# Sequence variants of a nanobody against a bacterial lipoprotein

The target is a bacterial ABC-type transport auxiliary lipoprotein component domain-containing protein.

Target sequence: MRSRPWLLAGTALLGACLLRNADPPRFFQPGSVALDATGEVGASPPAAGGVAIRLRAVRGAPFLRHRIVWRVSEVEYGLYEQRQWIDLPAHYAERALRTRLGETAGLRLTEDPRAAALRVDLLAFDEVFAPAHAADVTLAVSLWDPERGGLLNRTFSARVGIADDEPASMARAMGLALDDVVARVADAVVISVRAR

Starting nanobody, numbered sequentially along the chain: QLQLVESGGGLVQAGGSLRLSCTASGSYIRMGWFRQGPGKEREFVASIIYASGTTYYVDSVKGRFTISRDNAKNTLYLQMNSLKSEDTAVYYCAAFTESGRSAFDHWGKGTRVTVSS

Predicted structure:
Amino acid sequence: MRSRPWLLAGTALLGACLLRNADPPRFFQPGSVALDATGEVGASPPAAGGVAIRLRAVRGAPFLRHRIVWRVSEVEYGLYEQRQWIDLPAHYAERALRTRLGETAGLRLTEDPRAAALRVDLLAFDEVFAPAHAADVTLAVSLWDPERGGLLNRTFSARVGIADDEPASMARAMGLALDDVVARVADAVVISVRAR
Amino acid sequence: QLQLVESGGGLVQAGGSLRLSCTASGSYIRMGWFRQGPGKEREFVASIIYASGTTYYVDSVKGRFTISRDNAKNTLYLQMNSLKSEDTAVYYCAAFTESGRSAFDHWGKGTRVTVSS
């Protein structure tokens, strides 16, 4: 007997007569619509006199694309066929970081190549099935100052429990996890630029 | 290939209890129970995530139904207490494996539950 790497949609066709044979793809963004509107409110002018930070483009792990990633362990991953992000996870992370850093007292975003460079790699943006059913966002963060050298090199991770077994609840949990990690990154950057 | 065999349905008076069972012939990521009442669309009842044991319920059964499993027997249970006439339905066991679909992709034949007044 040969096991197939996937059970075809044909197996799902044995479902009850009210089941649709092929559901259309569904598209999601992390968080709620209210969080997107709040992002626009963050257009306040940057605070003068903050330490200049240049946020480099956020890089995502190669498989963090439009299809939503799930995992059953630290080593076994899969991709949903019918659930996708509207944009790339790295873009969501970059926008969240740019908004939060721009609103953080003591920091000022700049494109000046001489400013301390903040480098962020998105390592996880996953629905996780163990040890709890949760959304996981993981960022690897380094901050390098041309004058002072390495000021920060840490990995930040957050897991937020998924409230119910609906894809919208996973997407909301992912937005909360992203907001949590981004907030902690901003705090760590402030501390790191002030440290002696 | 994955086979789901339900049992435990039957006739019960309102206020009574039943326990449904579903035995799976292979591995799954998520299993659950759906039901279809007379003249109604099929609706989600409860589910469990294999790896974490996390459970979910539709609001109308919270506090009355309990989903559980016996991993050694690869069997899913639905304990239904305080049954009401609106719980009358065919109950289907369903599983999600690795197909990449967003919906459950394996289904049992169903087991009938009738709640009489």

All structures and changes in binding described here were predicted by computation, and none was checked by measurement.

## Step 1: S52H

S52H, in the nanobody's second complementarity-determining loop (CDR2), underperformed the starting design in silico. It replaced a small hydroxyl side chain with a bulkier imidazole ring. Neither design could be placed on the target with confidence, so no contact explained the difference. The starting design remained the current lead.

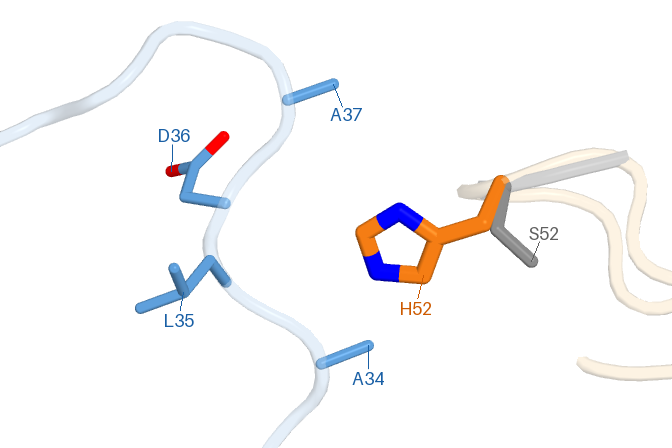
Binder mutation S52H is shown with the old side chain in gray, the new one in orange and target residues A34, L35, D36 and A37 in blue. In every panel, a dashed line is a polar contact in that particular model; the text counts only contacts that most of the models share.

## Step 2: R101T

The binder's CDR3 mutation R101T was inferior to the current lead by the score and was dropped. Threonine is short, neutral and branched near the backbone, so the loop gave up both reach and a positive charge. Without a reliable pose for either design, the loss could not be traced to a target residue.

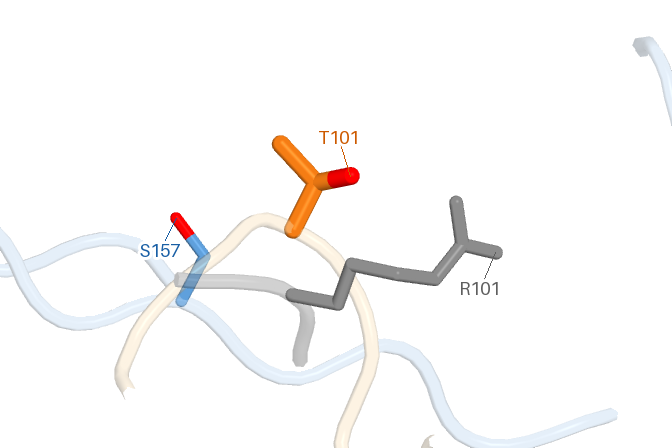
Binder mutation R101T is shown with target residue S157.

## Step 3: S47Y

With S47Y, at the approach to CDR2, the binder underperformed in silico, and serine was retained. Tyrosine keeps a hydroxyl group but carries it on a large ring that needs much more room. Whether crowding caused the decline was unclear, since the complex was uncertain both before and after.

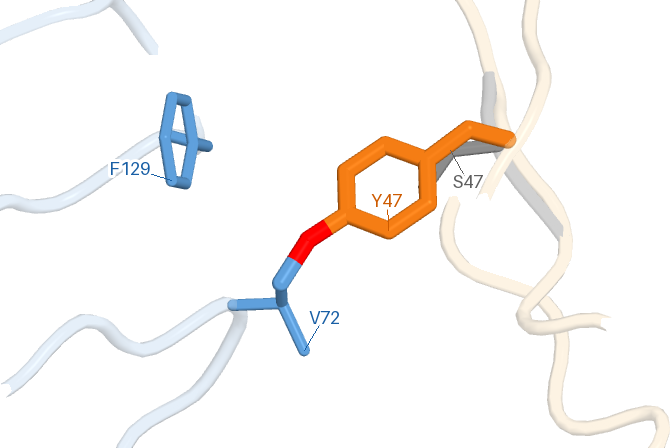
Target residues V72 and F129 are drawn with binder mutation S47Y.

## Step 4: R101P

R101P in the binder proved inferior by the score, leaving the current lead unchanged. Proline removes the charge, restricts the backbone and lacks the amide hydrogen that other residues can donate to a hydrogen bond. Any of these could have mattered, but the modelled poses were too doubtful to distinguish them.

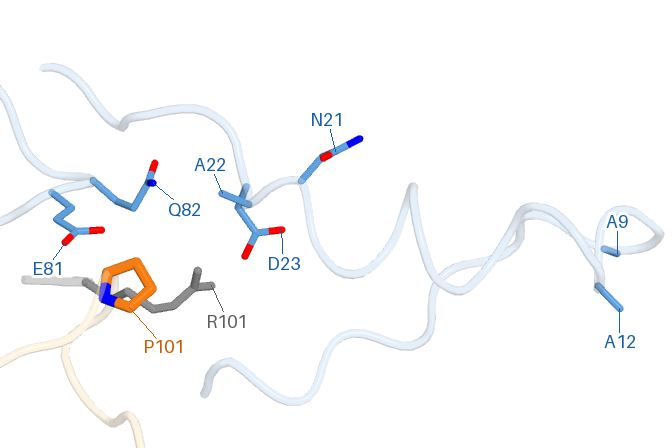
Binder mutation R101P appears with target residues including N21, D23, E81 and Q82.

## Step 5: R101E

Reversing a binder charge with R101E gave a variant that underperformed in silico and was set aside. Again there were no trustworthy contacts to compare. Since neutral replacements had also fared poorly, the loss of arginine was a simpler inference than a problem peculiar to glutamate.

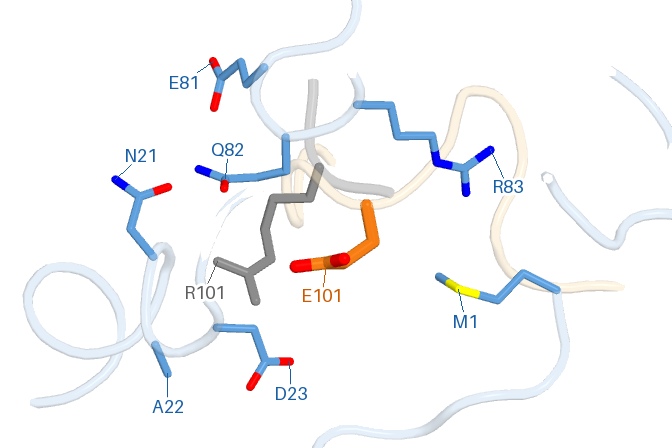
Binder mutation R101E is drawn with target residues including D23, E81, Q82 and R83.

## Step 6: I29F

I29F, in the binder's CDR1, was about level with the current lead by the score, and isoleucine stayed. Exchanging a branched aliphatic side chain for an aromatic one preserved the position's hydrophobic character. That may be why it was tolerated, although neither design had a dependable pose to support the idea.

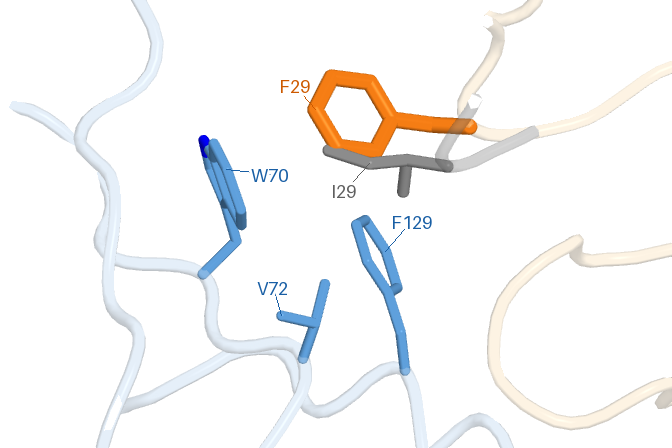
Binder mutation I29F is shown with target residues W70, V72 and F129.

## Step 7: S47V

The binder carrying S47V was inferior by the score and was not kept. Valine is only modestly larger than serine, but its side chain cannot form hydrogen bonds. Together with the tyrosine result, this suggested a preference for a small polar residue, though the binder's placement remained unresolved.

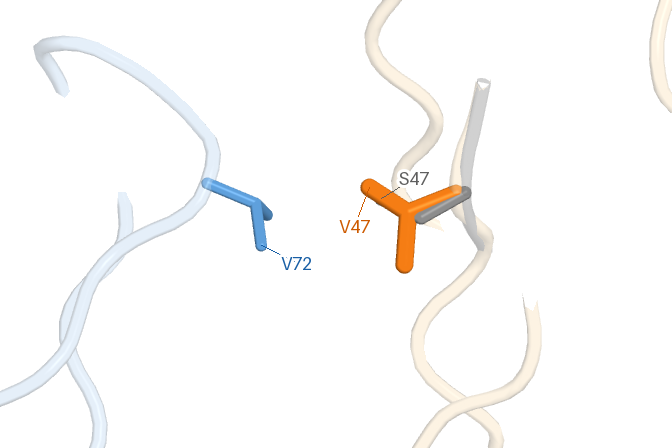
Target residue V72 accompanies binder mutation S47V.

## Step 8: Y56W

Y56W, just beyond the binder's CDR2, underperformed the current lead in silico, so tyrosine was kept. Tryptophan is also aromatic, but it is larger and offers a ring NH in place of a hydroxyl. Aromatic character alone was apparently insufficient, and the uncertain poses could not show why.

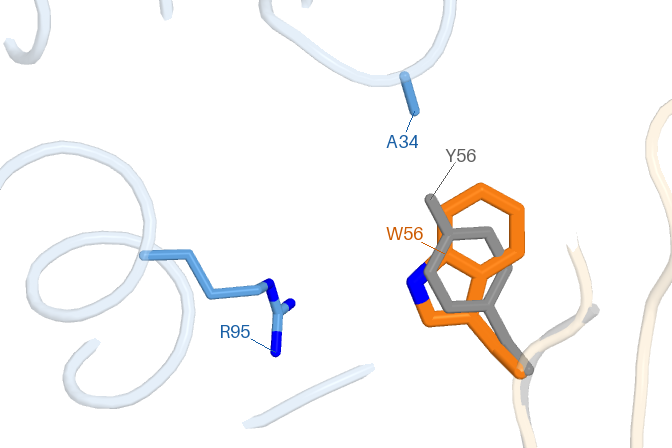
Binder mutation Y56W appears with target residues A34 and R95.

## Step 9: R101N

By the score, the binder mutation R101N was inferior, and the starting design remained the current lead. Asparagine can donate and accept hydrogen bonds, but it lacks arginine's length and charge. Polarity did not seem to compensate for those features, although no credible interface was available to inspect.

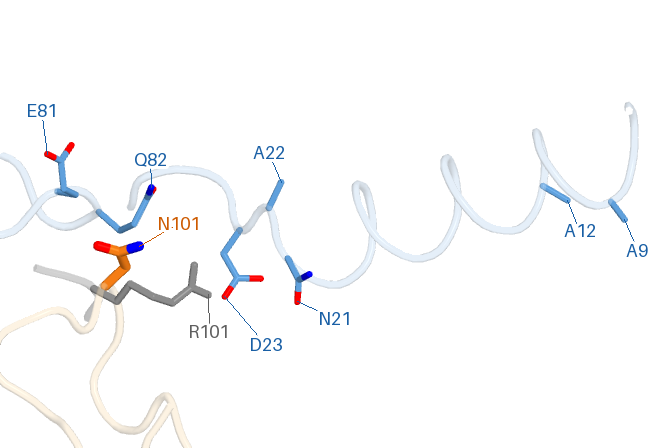
Binder mutation R101N is shown with target residues including N21, D23, E81 and Q82.

## Step 10: E98R

E98R, a charge reversal in the binder's CDR3, outperformed the starting design in silico and became the current lead. With glutamate, the binder had no reliable placement. With arginine, a pose emerged in which R98 lay against E76, in a target loop, and formed a salt bridge with it.

Charge complementarity was the likely explanation. In this orientation, a glutamate on the binder would have faced another negative charge, whereas arginine supplied an attractive partner.

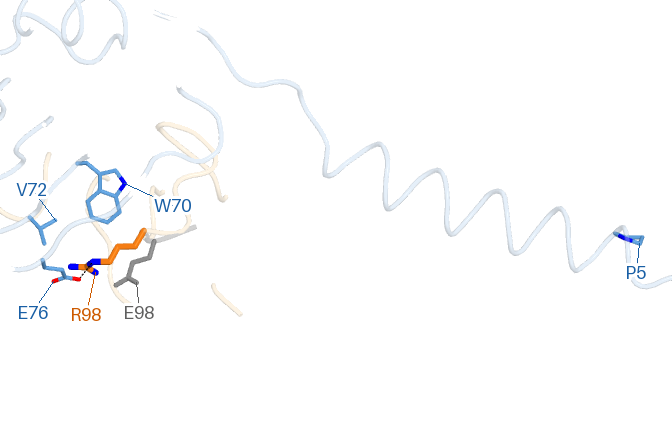
Binder mutation E98R is drawn with target residues P5, W70, V72 and E76.

## Step 11: S102M

Adding S102M to the binder gave a design that was superior by the score, and it was carried forward with E98R. Serine had only grazed the target's loop residues Y80 and Q82, whereas methionine packed against Q82. Its longer, flexible side chain plausibly covered surface that serine could hardly reach.

Contacts also shifted elsewhere. Binder A51 came to rest on target A130, while binder R30 stopped packing against target D165, so the benefit may not have been entirely local.

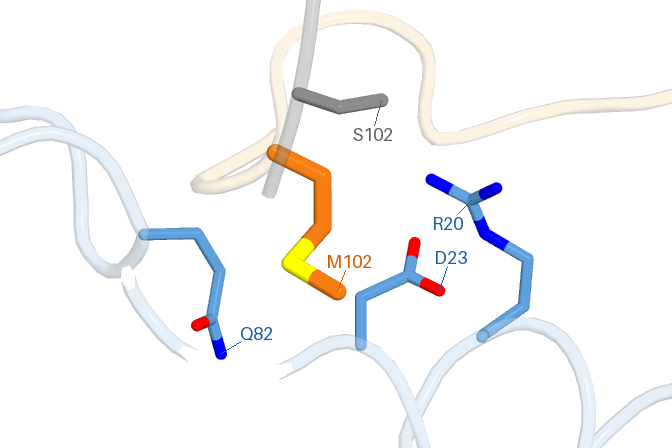
Binder mutation S102M appears with target residues R20, D23 and Q82.

## Step 12: R101Y

R101Y underperformed the current lead in silico by a wide margin and was rejected. Binder R101 had lain against target E81, with a hydrogen bond joining their backbones. With tyrosine, the binder could no longer be positioned confidently.

Tyrosine can make the same backbone bond in principle, which pointed to the side chain as the cause. A long, positive residue probably suited the acidic E81 and helped hold the backbones together. That reading also fitted the declines with threonine, proline, glutamate and asparagine.

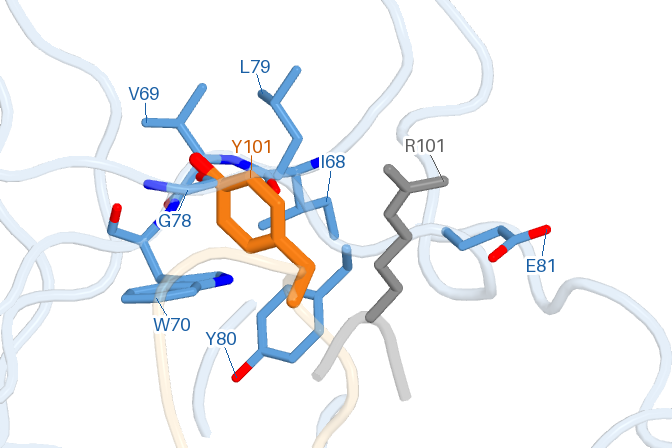
Binder mutation R101Y is shown with target residues including W70, L79, Y80 and E81.

## Step 13: A51I

The CDR2 mutation A51I performed about the same as the current lead in silico and was not adopted. Binder A51 had touched target A130. Isoleucine kept that contact and reached target V72, while binder R30 regained its packing against target D165. The added contacts brought no clear predicted gain, and the structures did not reveal why.

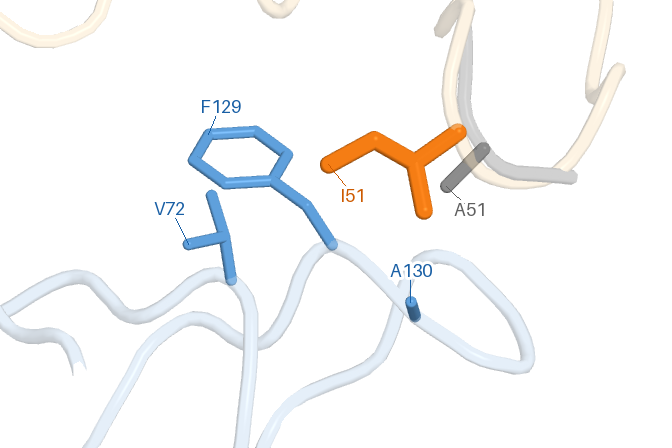
Target residues V72, F129 and A130 are drawn with binder mutation A51I.

## Step 14: R30K

R30K, in the binder's CDR1, was superior by the score and joined E98R/S102M in the current lead. Arginine had formed salt bridges with target E127 and D165 and rested against F129, but it had also sat close to the target's positively charged R83. Lysine kept the salt bridge to D165 and packed against that residue, while the other interactions disappeared.

Relief from repulsion by R83, perhaps with a closer fit to D165, may have outweighed the lost contacts. Counting salt bridges alone would have favored arginine, so nearby like charges deserve attention too.

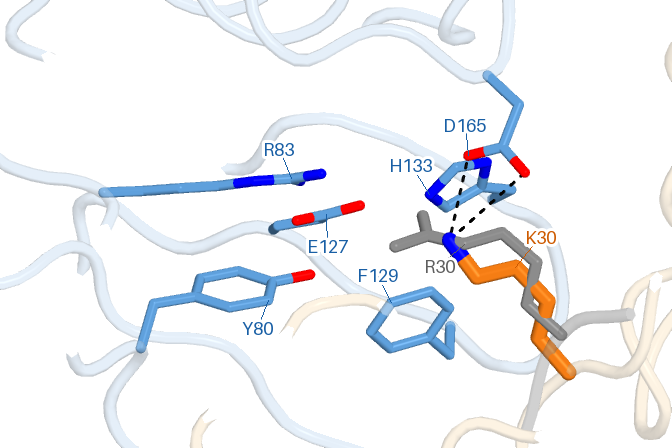
Binder mutation R30K appears with target residues including R83, E127, F129 and D165.

## Step 15: R98Y

With R98Y, the binder underperformed in silico, and arginine was retained. R98 had both packed against target E76 and paired with its charge. Tyrosine still touched E76 and also reached target V72, but the salt bridge was gone, as was the contact between binder A51 and target A130. Since arginine had also outperformed glutamate here, positive charge seemed more valuable than extra packing.

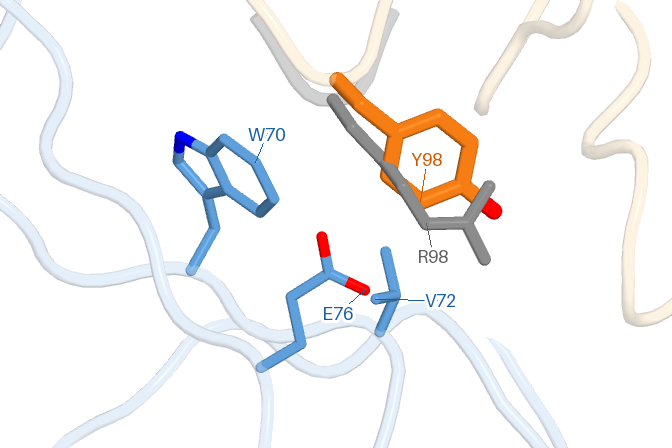
Binder mutation R98Y is shown with target residues W70, V72 and E76.

## Step 16: K30I

K30I was far inferior by the score, and the current lead stood. Binder K30 had lain against target D165 in a salt bridge, whereas the isoleucine variant had no dependable pose. A shorter, nonpolar side chain cannot pair with aspartate. Both arginine and lysine had made that bridge, which suggested that it helped anchor the binder.

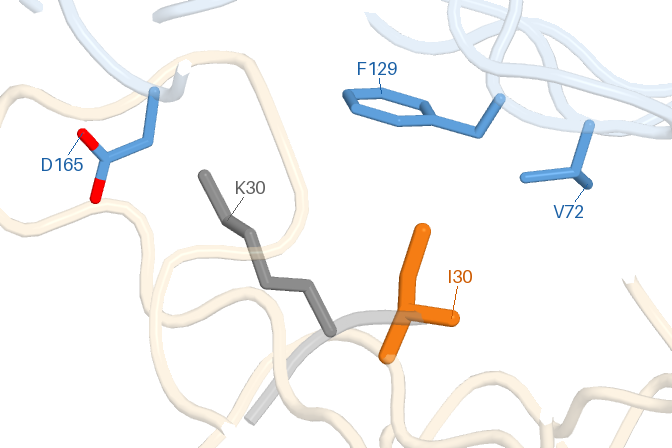
Binder mutation K30I is drawn with target residues V72, F129 and D165.

## The resulting design

The best design overall carried R30K/E98R/S102M. It outperformed the starting nanobody in silico by a large margin, and its interface was predicted with moderate confidence.

Final sequence: QLQLVESGGGLVQAGGSLRLSCTASGSYIKMGWFRQGPGKEREFVASIIYASGTTYYVDSVKGRFTISRDNAKNTLYLQMNSLKSEDTAVYYCAAFTRSGRMAFDHWGKGTRVTVSS

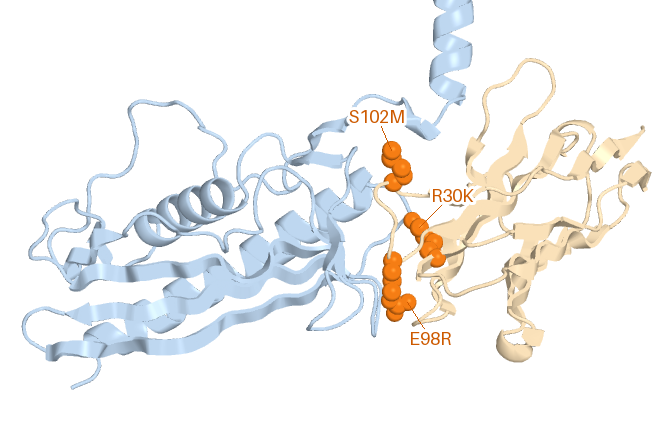
The whole final complex shows the target in pale blue and the binder in pale orange, with the R30K/E98R/S102M side chains as orange spheres.

## What this target wants from a binder

The predictions favored positive binder residues facing acidic target loops: K30 with D165, R98 with E76 and R101 with E81. Each pair formed a salt bridge in the final model, and R101 also kept its backbone hydrogen bond. Lysine was preferred to arginine at position 30, possibly because it avoided target R83.

Hydrophobic packing accompanied these charges. Binder I29 lay against target W70, V72 and F129, binder F96 against W70, Y80 and F129, and binder I49 against F129 and H133. Positions 49 and 96 were never varied, so their roles rested on the modelled structure alone. At binder position 102, methionine was favored over serine beside target Q82.

The predictions also favored keeping two hydroxyl-bearing residues. In the final model, binder S47 hydrogen-bonded to target D165. Binder Y56 hydrogen-bonded to target H133 and the backbone of I162, while packing against H133, A163, D164 and D165.

Extra hydrophobic bulk at binder positions 29 and 51 offered no clear computed benefit. The predictions argued against replacing the small, polar S47, enlarging Y56 to tryptophan and, above all, giving up the positive charge at positions 30, 98 or 101.